# A minibinder against a Citromicrobium DnaA C-terminal domain protein

The starting design is an 80-residue minibinder that lays helix 2, helix 4 and nearby loops against a largely helical target, a Citromicrobium protein containing a chromosomal replication initiator DnaA C-terminal domain. Every structure and effect here is computed, with no binding measured.

Target sequence: MNAVAPVLIGPQVDQSDPPAETAEAIAFVDFALSYVMQETRVSRTEMESRRRTPHLVNARAMFVWLVKHLRPGISYPAIGRWIGDRDHKGLINLQTRAAHLRASDPEFKRASDAFVQACRCAMEVPYACD

Starting design: MSREKFKEILRKFAELAKKRGPESAIAALRILNKFKDEIDEATDDELEEIKEKLEQYLDKAAAAFKFYLMQRRKRKAQRQ

Modelled complex:
Amino acid sequence: MNAVAPVLIGPQVDQSDPPAETAEAIAFVDFALSYVMQETRVSRTEMESRRRTPHLVNARAMFVWLVKHLRPGISYPAIGRWIGDRDHKGLINLQTRAAHLRASDPEFKRASDAFVQACRCAMEVPYACD
Amino acid sequence: MSREKFKEILRKFAELAKKRGPESAIAALRILNKFKDEIDEATDDELEEIKEKLEQYLDKAAAAFKFYLMQRRKRKAQRQ
């Protein structure tokens, strides 16, 4: 009965006292998700849902792209756990969709660029992003 | 940090909360970036007060502040 972790939607149990690098990655992913939800007006529940309306798919695409662009070492399974345990191919499709949207949708490009720029300014004193 | 600078930082967050924009998390991060030198020298009590004010004023800015504190922690660990 108590062998299954209930409704853990993100890194909750192992995150109370993680190593510094893991804690930084979790804080980054949480911030990226928070930004996307605010920017697109999509709730956490909607991000995690299985609905595939274009608005929701575009929000998920932005989230996946931001994480992979700024922290490429975070695995697709780890990213997927933040938005409802999507499979690897679904996440790669979202990454591809985001690349297309950045080329074709000026608001999508502006919003994603704004997050990248703000995060780079907060990182190492000299800009350290590749 | 000086009491005047600390009050200035808190005032800017209060001003941001009054305008309430969809980009408040990034705007909060930009304020933190602007005062990086002062915040790097902030005491734990000052950081906790900033955190409390952000949670009071801007529900989404807390994530930005937590991210910023992790970057501050990394920078300090690398300066040895």

Binder residues L29, A63, A64 and F67 gather around target F31, while binder I26 rests against target Y35, A114, F115 and A118. At one edge of this nonpolar patch, the loop before helix 2 hydrogen-bonds to target Q38. At another, binder N33, K36 and R75 bond to the target's backbone. Below, residues belong to the binder unless marked as the target's.

## The helices and their neighboring loops

Round 1 combines G21Y/Y68E, and predicted affinity is far lower. Originally, the loop backbone at G21 bonds to target Q38, and Y68 in helix 4 covers target A122. The variant cannot be placed reliably. Lost glycine flexibility or a charge beside a nonpolar surface could be responsible.

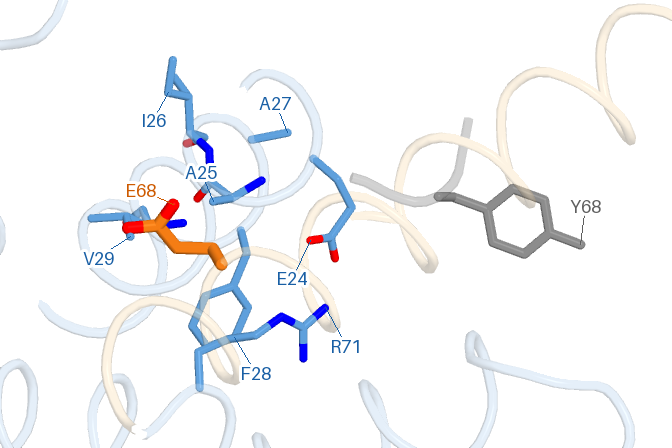
Y68E, with the variant laid onto the earlier pose, shows the old side chain in gray, the new in orange and target residues including E24, A27 and F28 in blue. Here and below, any dashes link polar atoms that lie close in one sampled model; the text goes by what most predictions agree on, which may be fewer bonds.

Round 2 tries Q78A and leaves predicted affinity essentially unchanged. Neither side chain makes a lasting target contact from this spot late in helix 4. The starting design remains the running best.

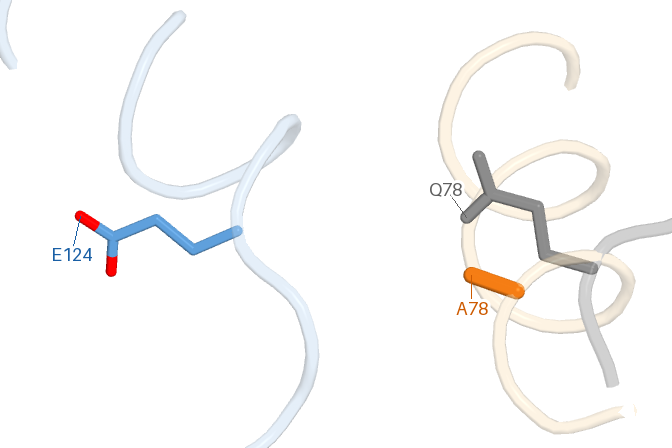
Q78A is shown with target E124.

With L29V/R30Q/Q78E in round 3, predicted affinity is much lower. In helix 2, L29 fits against target F31, A118 and C119, while R30 only grazes the target. No dependable pose emerges, but valine may be too short to fill the leucine's place.

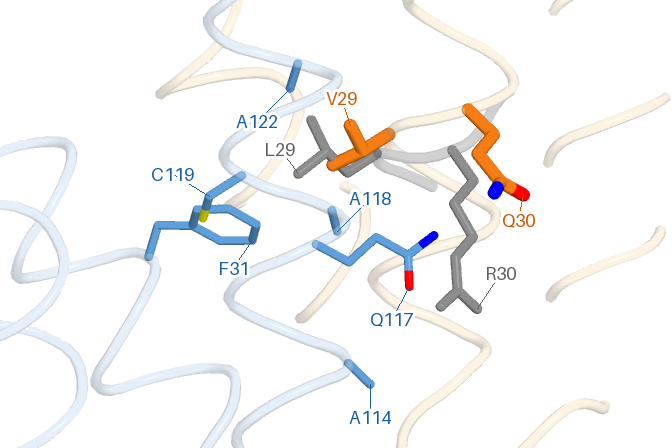
L29V/R30Q appears with target F31, A114, Q117, A118 and C119.

Round 4, N33D/F67W, gives far lower predicted affinity. N33 bonds to the backbone of target A118 and A122, and F67 nestles among target F28, F31, C119 and M123. The variant's placement is uncertain. Aspartate lacks asparagine's hydrogen-bond donor and tryptophan may crowd the site, so either could contribute.

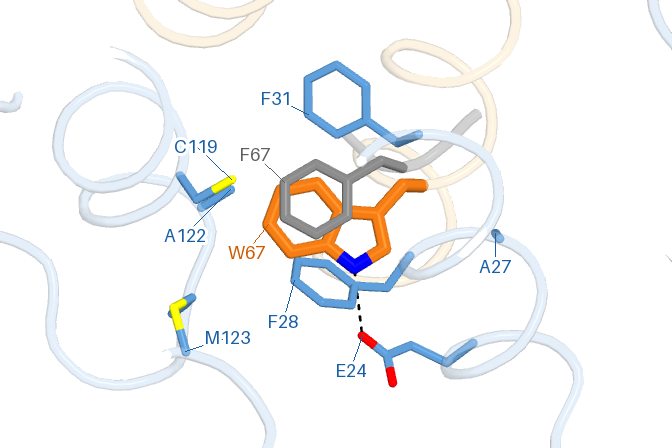
F67W is drawn among target F28, F31, C119 and M123.

Round 5 makes the single substitution R73D, and predicted affinity is far lower. R73 in helix 4 leans on target A20, whereas the variant finds no convincing pose. A short, negative side chain may suit this acidic stretch of the target poorly, though the original contact hardly explains so large an effect.

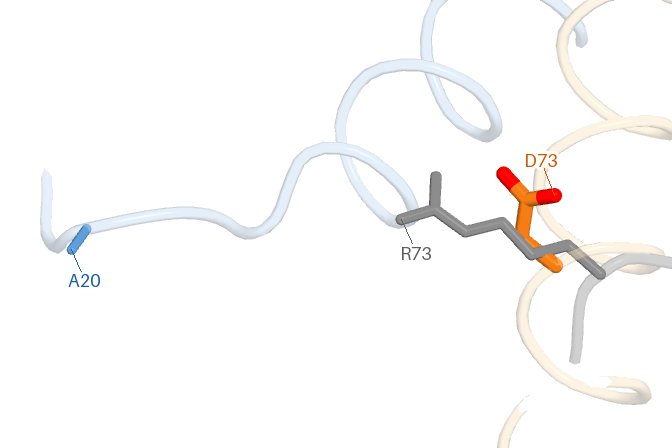
R73D is shown with target A20.

Round 6 pairs A25G/A63P, and predicted affinity is far higher. In helix 4, P63 keeps alanine's contact with target F31 and adds target S34. In the loop, G25 gives up a backbone bond to target Q38 and only brushes the surface. Proline may improve packing or stiffen the backbone, and glycine may let the loop relax, but their effects cannot be separated. Both enter the running best.

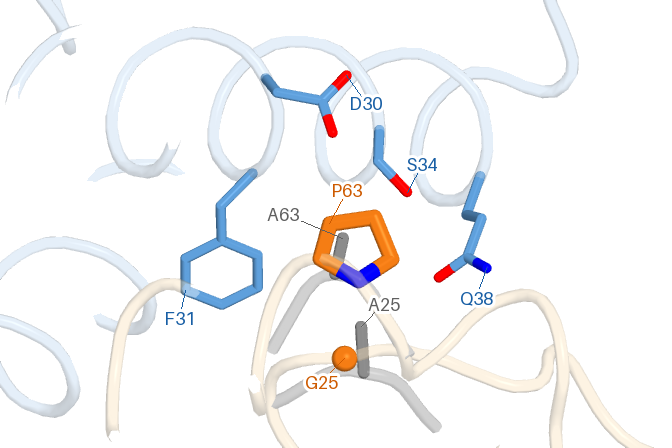
A25G/A63P appears with target D30, F31, S34 and Q38.

For S24L/L29N/M70R in round 7, predicted affinity is much lower. Beforehand, S24 skims target Q38, L29 occupies the nonpolar patch, and M70 lies along target A23, E24 and A27. The new contacts are uncertain, but burying polar asparagine in place of leucine is a plausible cost.

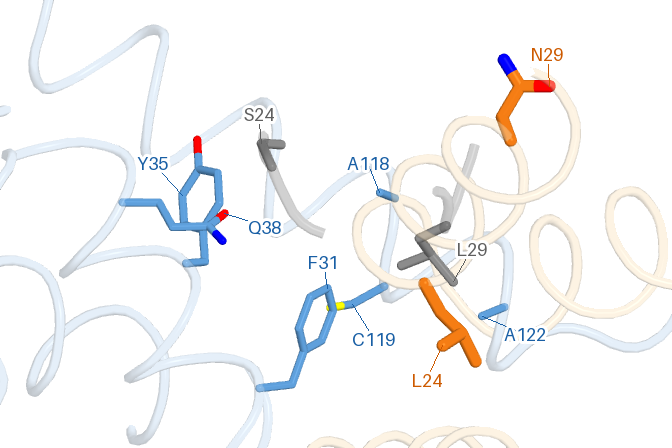
S24L/L29N is laid onto the earlier pose beside target F31, Q38, A118 and C119.

Round 8 introduces L29W/R30Y, with far lower predicted affinity and no trustworthy pose. Tryptophan may overfill the space beside target F31 and A118. Smaller, polar and larger replacements together suggest a close fit for leucine, although each comes with other substitutions.

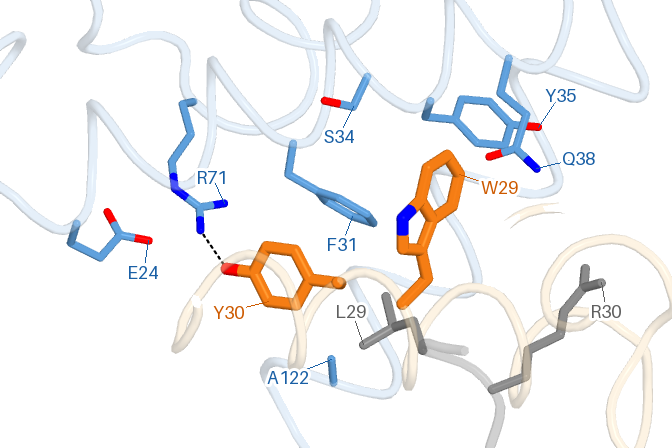
L29W/R30Y is drawn with target residues including F31, Y35 and A122.

## The rims near target Q38 and C121, and the patch between

In round 9, K60N alone yields higher predicted affinity. From the loop before helix 4, lysine merely rests against target Q38, whereas asparagine hydrogen-bonds to it. The short amide seems a better partner for glutamine. I26 also gains contact with target F31, while Q71 loses its packing against target E24. N60 joins the running best.

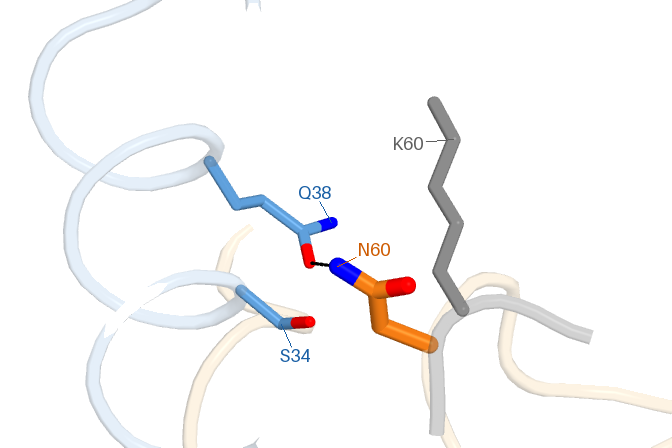
K60N is shown with target S34 and Q38.

Round 10 tests K36A/M70A, and predicted affinity is lower. A36 still touches target P126 but loses lysine's bonds to the backbone of target C121 and E124. N33 loses its backbone bonds too, while A70 retains contact with target E24. The loosened polar attachment of helix 2 is a likely cost, though the smaller residue at 70 may contribute.

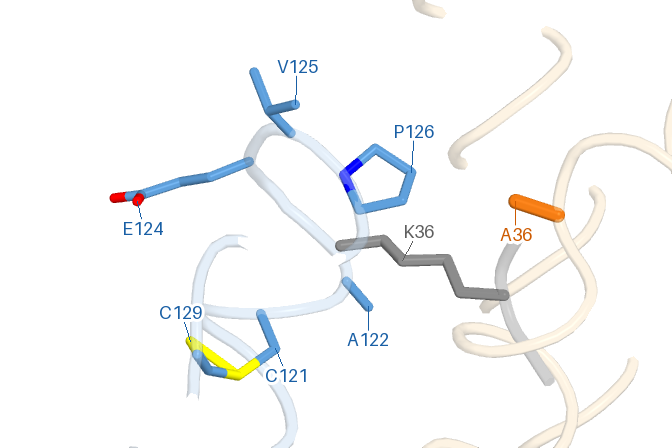
K36A appears with target C121, E124 and P126.

After E23Q in round 11, predicted affinity is about the same. The loop glutamate has no stable partner in the running best, and glutamine only grazes target Q38 and R41. The substitution is not kept.

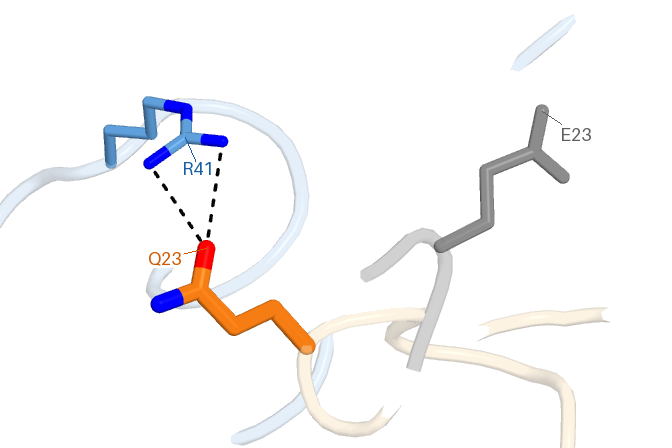
E23Q is shown near target R41, with the old binder laid onto the new pose.

Round 12 brings G25L/K36D/A64V and lower predicted affinity. L25 adds packing against target S34 and Q38 and a backbone bond to the latter, while V64 stays on target F31. However, D36 loses lysine's bonds to the target backbone, and N33 releases target A122. Aspartate cannot donate to backbone carbonyls, a loss that may outweigh the loop's new contacts.

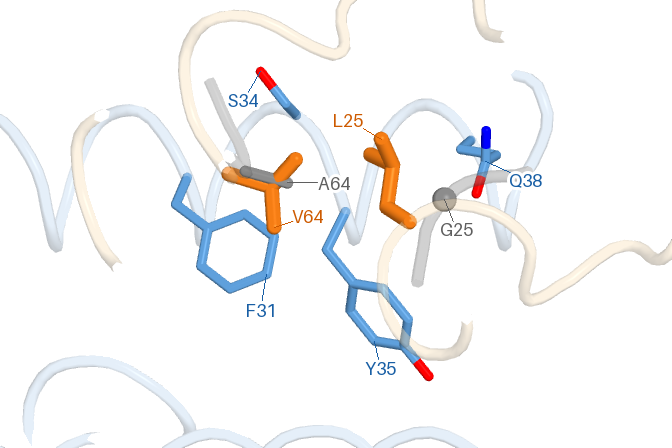
G25L/A64V is drawn with target F31, S34, Y35 and Q38.

With R30S/N60F/Q71V in round 13, predicted affinity is far lower. S30 gives up only a glancing contact. F60 touches target Q38 without the hydrogen bond, and V71 keeps target M123 but loses the bond to target E24 and contact with target A122. Trading bonded amides for nonpolar groups probably hurts at these polar sites.

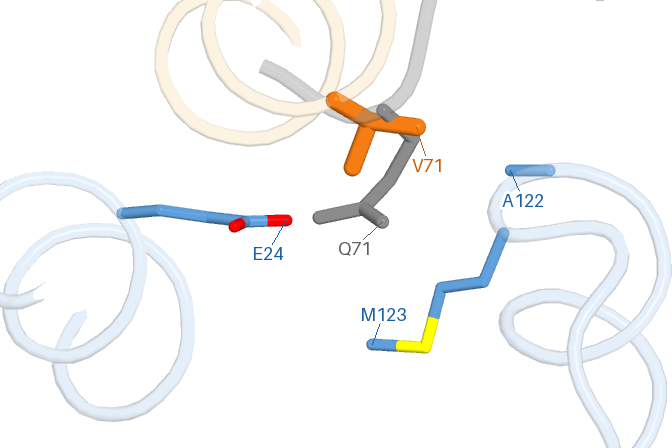
Q71V appears with target E24, A122 and M123.

Round 14 combines K36L/F67Y, and predicted affinity is much lower. L36 cannot make lysine's hydrogen bonds. Y67 keeps phenylalanine's neighbors, but L29 loses target C119 and Q71 loses target A122. The added hydroxyl may disturb the nonpolar patch, compounding the loss at 36.

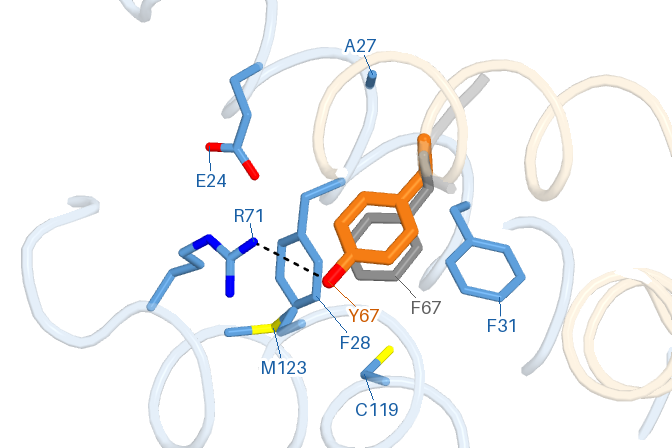
F67Y is shown among target F28, F31, C119 and M123.

## Helix 2 and the loop leading into it

Round 15 makes E23Q/R30M/I39V, and predicted affinity is higher. Q23 now hydrogen-bonds to target R41 and makes a backbone bond with target Q38, while M30 and V39 in helix 2 have no persistent target contact. Since E23Q alone changes little, the helix substitutions may help position the loop, although the contacts do not show how. All three pass into the running best.

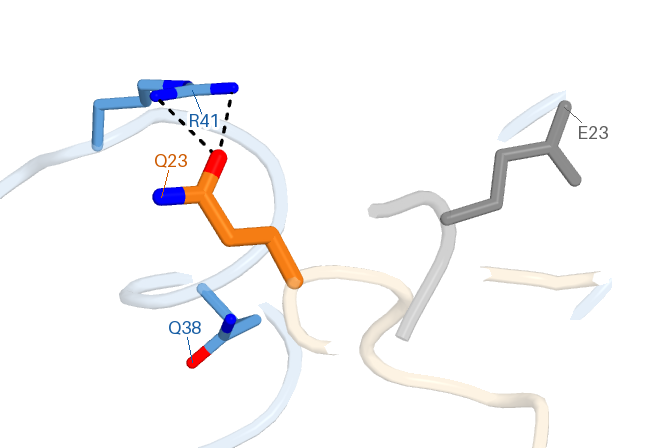
E23Q appears with target Q38 and R41, with the old binder laid onto the new pose.

For I26P/N33A in round 16, predicted affinity is lower. P26 holds target F31 and Y35 but no longer reaches target F115 and A118, and A33 forfeits the bonds to the target backbone. The loop also rearranges, with Q23 exchanging target Q38 and R41 for target Y35. Either substitution could weaken the modelled hold around target A118.

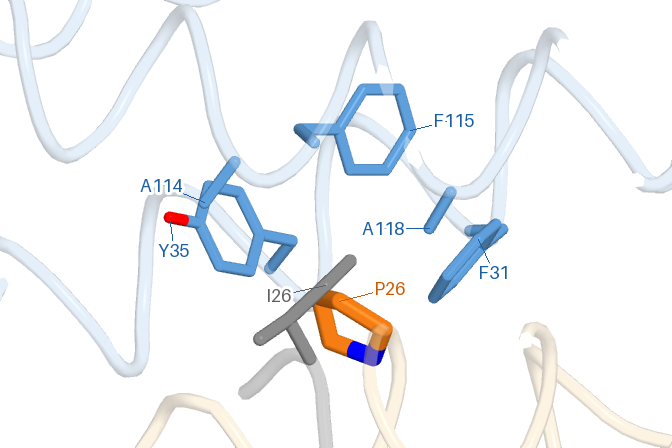
I26P is drawn with target F31, Y35, F115 and A118.

Round 17 pairs I26P/Q78A, giving far lower predicted affinity. Of isoleucine's partners, P26 retains only target Y35, and the loop loses bonds to target Q38, E39 and R41. Q78A is neutral in the starting design, so proline is the likelier cause. The contacts do not fully explain why the drop exceeds that of round 16.

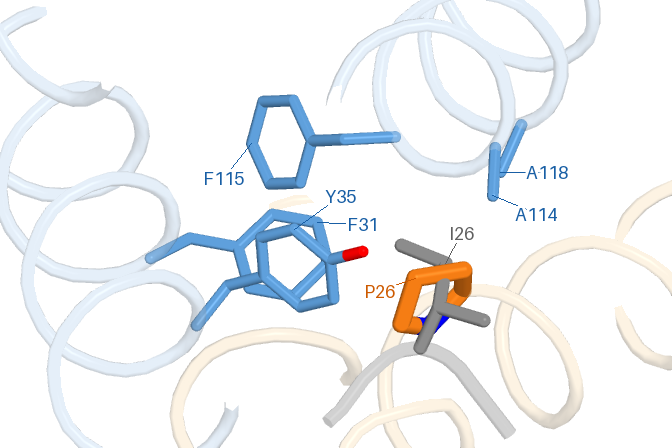
I26P is shown beside target F31, Y35, A114, F115 and A118.

## The interface as a whole

The overall best comes from round 15 and carries E23Q/A25G/R30M/I39V/K60N/A63P. Its interface is confidently modelled, and its predicted affinity is far higher than the starting design's.

Final design: MSREKFKEILRKFAELAKKRGPQSGIAALMILNKFKDEVDEATDDELEEIKEKLEQYLDNAAPAFKFYLMQRRKRKAQRQ

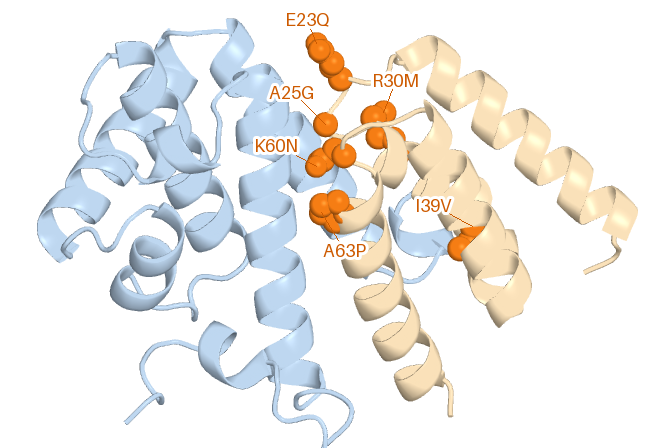
The final complex shows the target in pale blue and the binder in pale orange, with side chains that differ from the start as orange spheres.

The predictions favor a closely fitted nonpolar center around target F31, with isoleucine at 26, leucine at 29 and phenylalanine at 67. Proline at 63 is favored in company with glycine at 25.

Around that center, they favor hydrogen-bond donors: N33 and K36 for the target backbone from A118 to E124, Q71 for target E24, and Q23, alongside M30 and V39, for target R41. Asparagine is preferred to lysine at 60, although in the final model it rests on target S34 instead of bonding to target Q38.

The predictions argue against aspartate at 73 and proline at 26. On the less direct evidence of combined substitutions, they also disfavor resizing or adding polarity to L29 and F67, and stripping the donors from 33, 36, 60 and 71.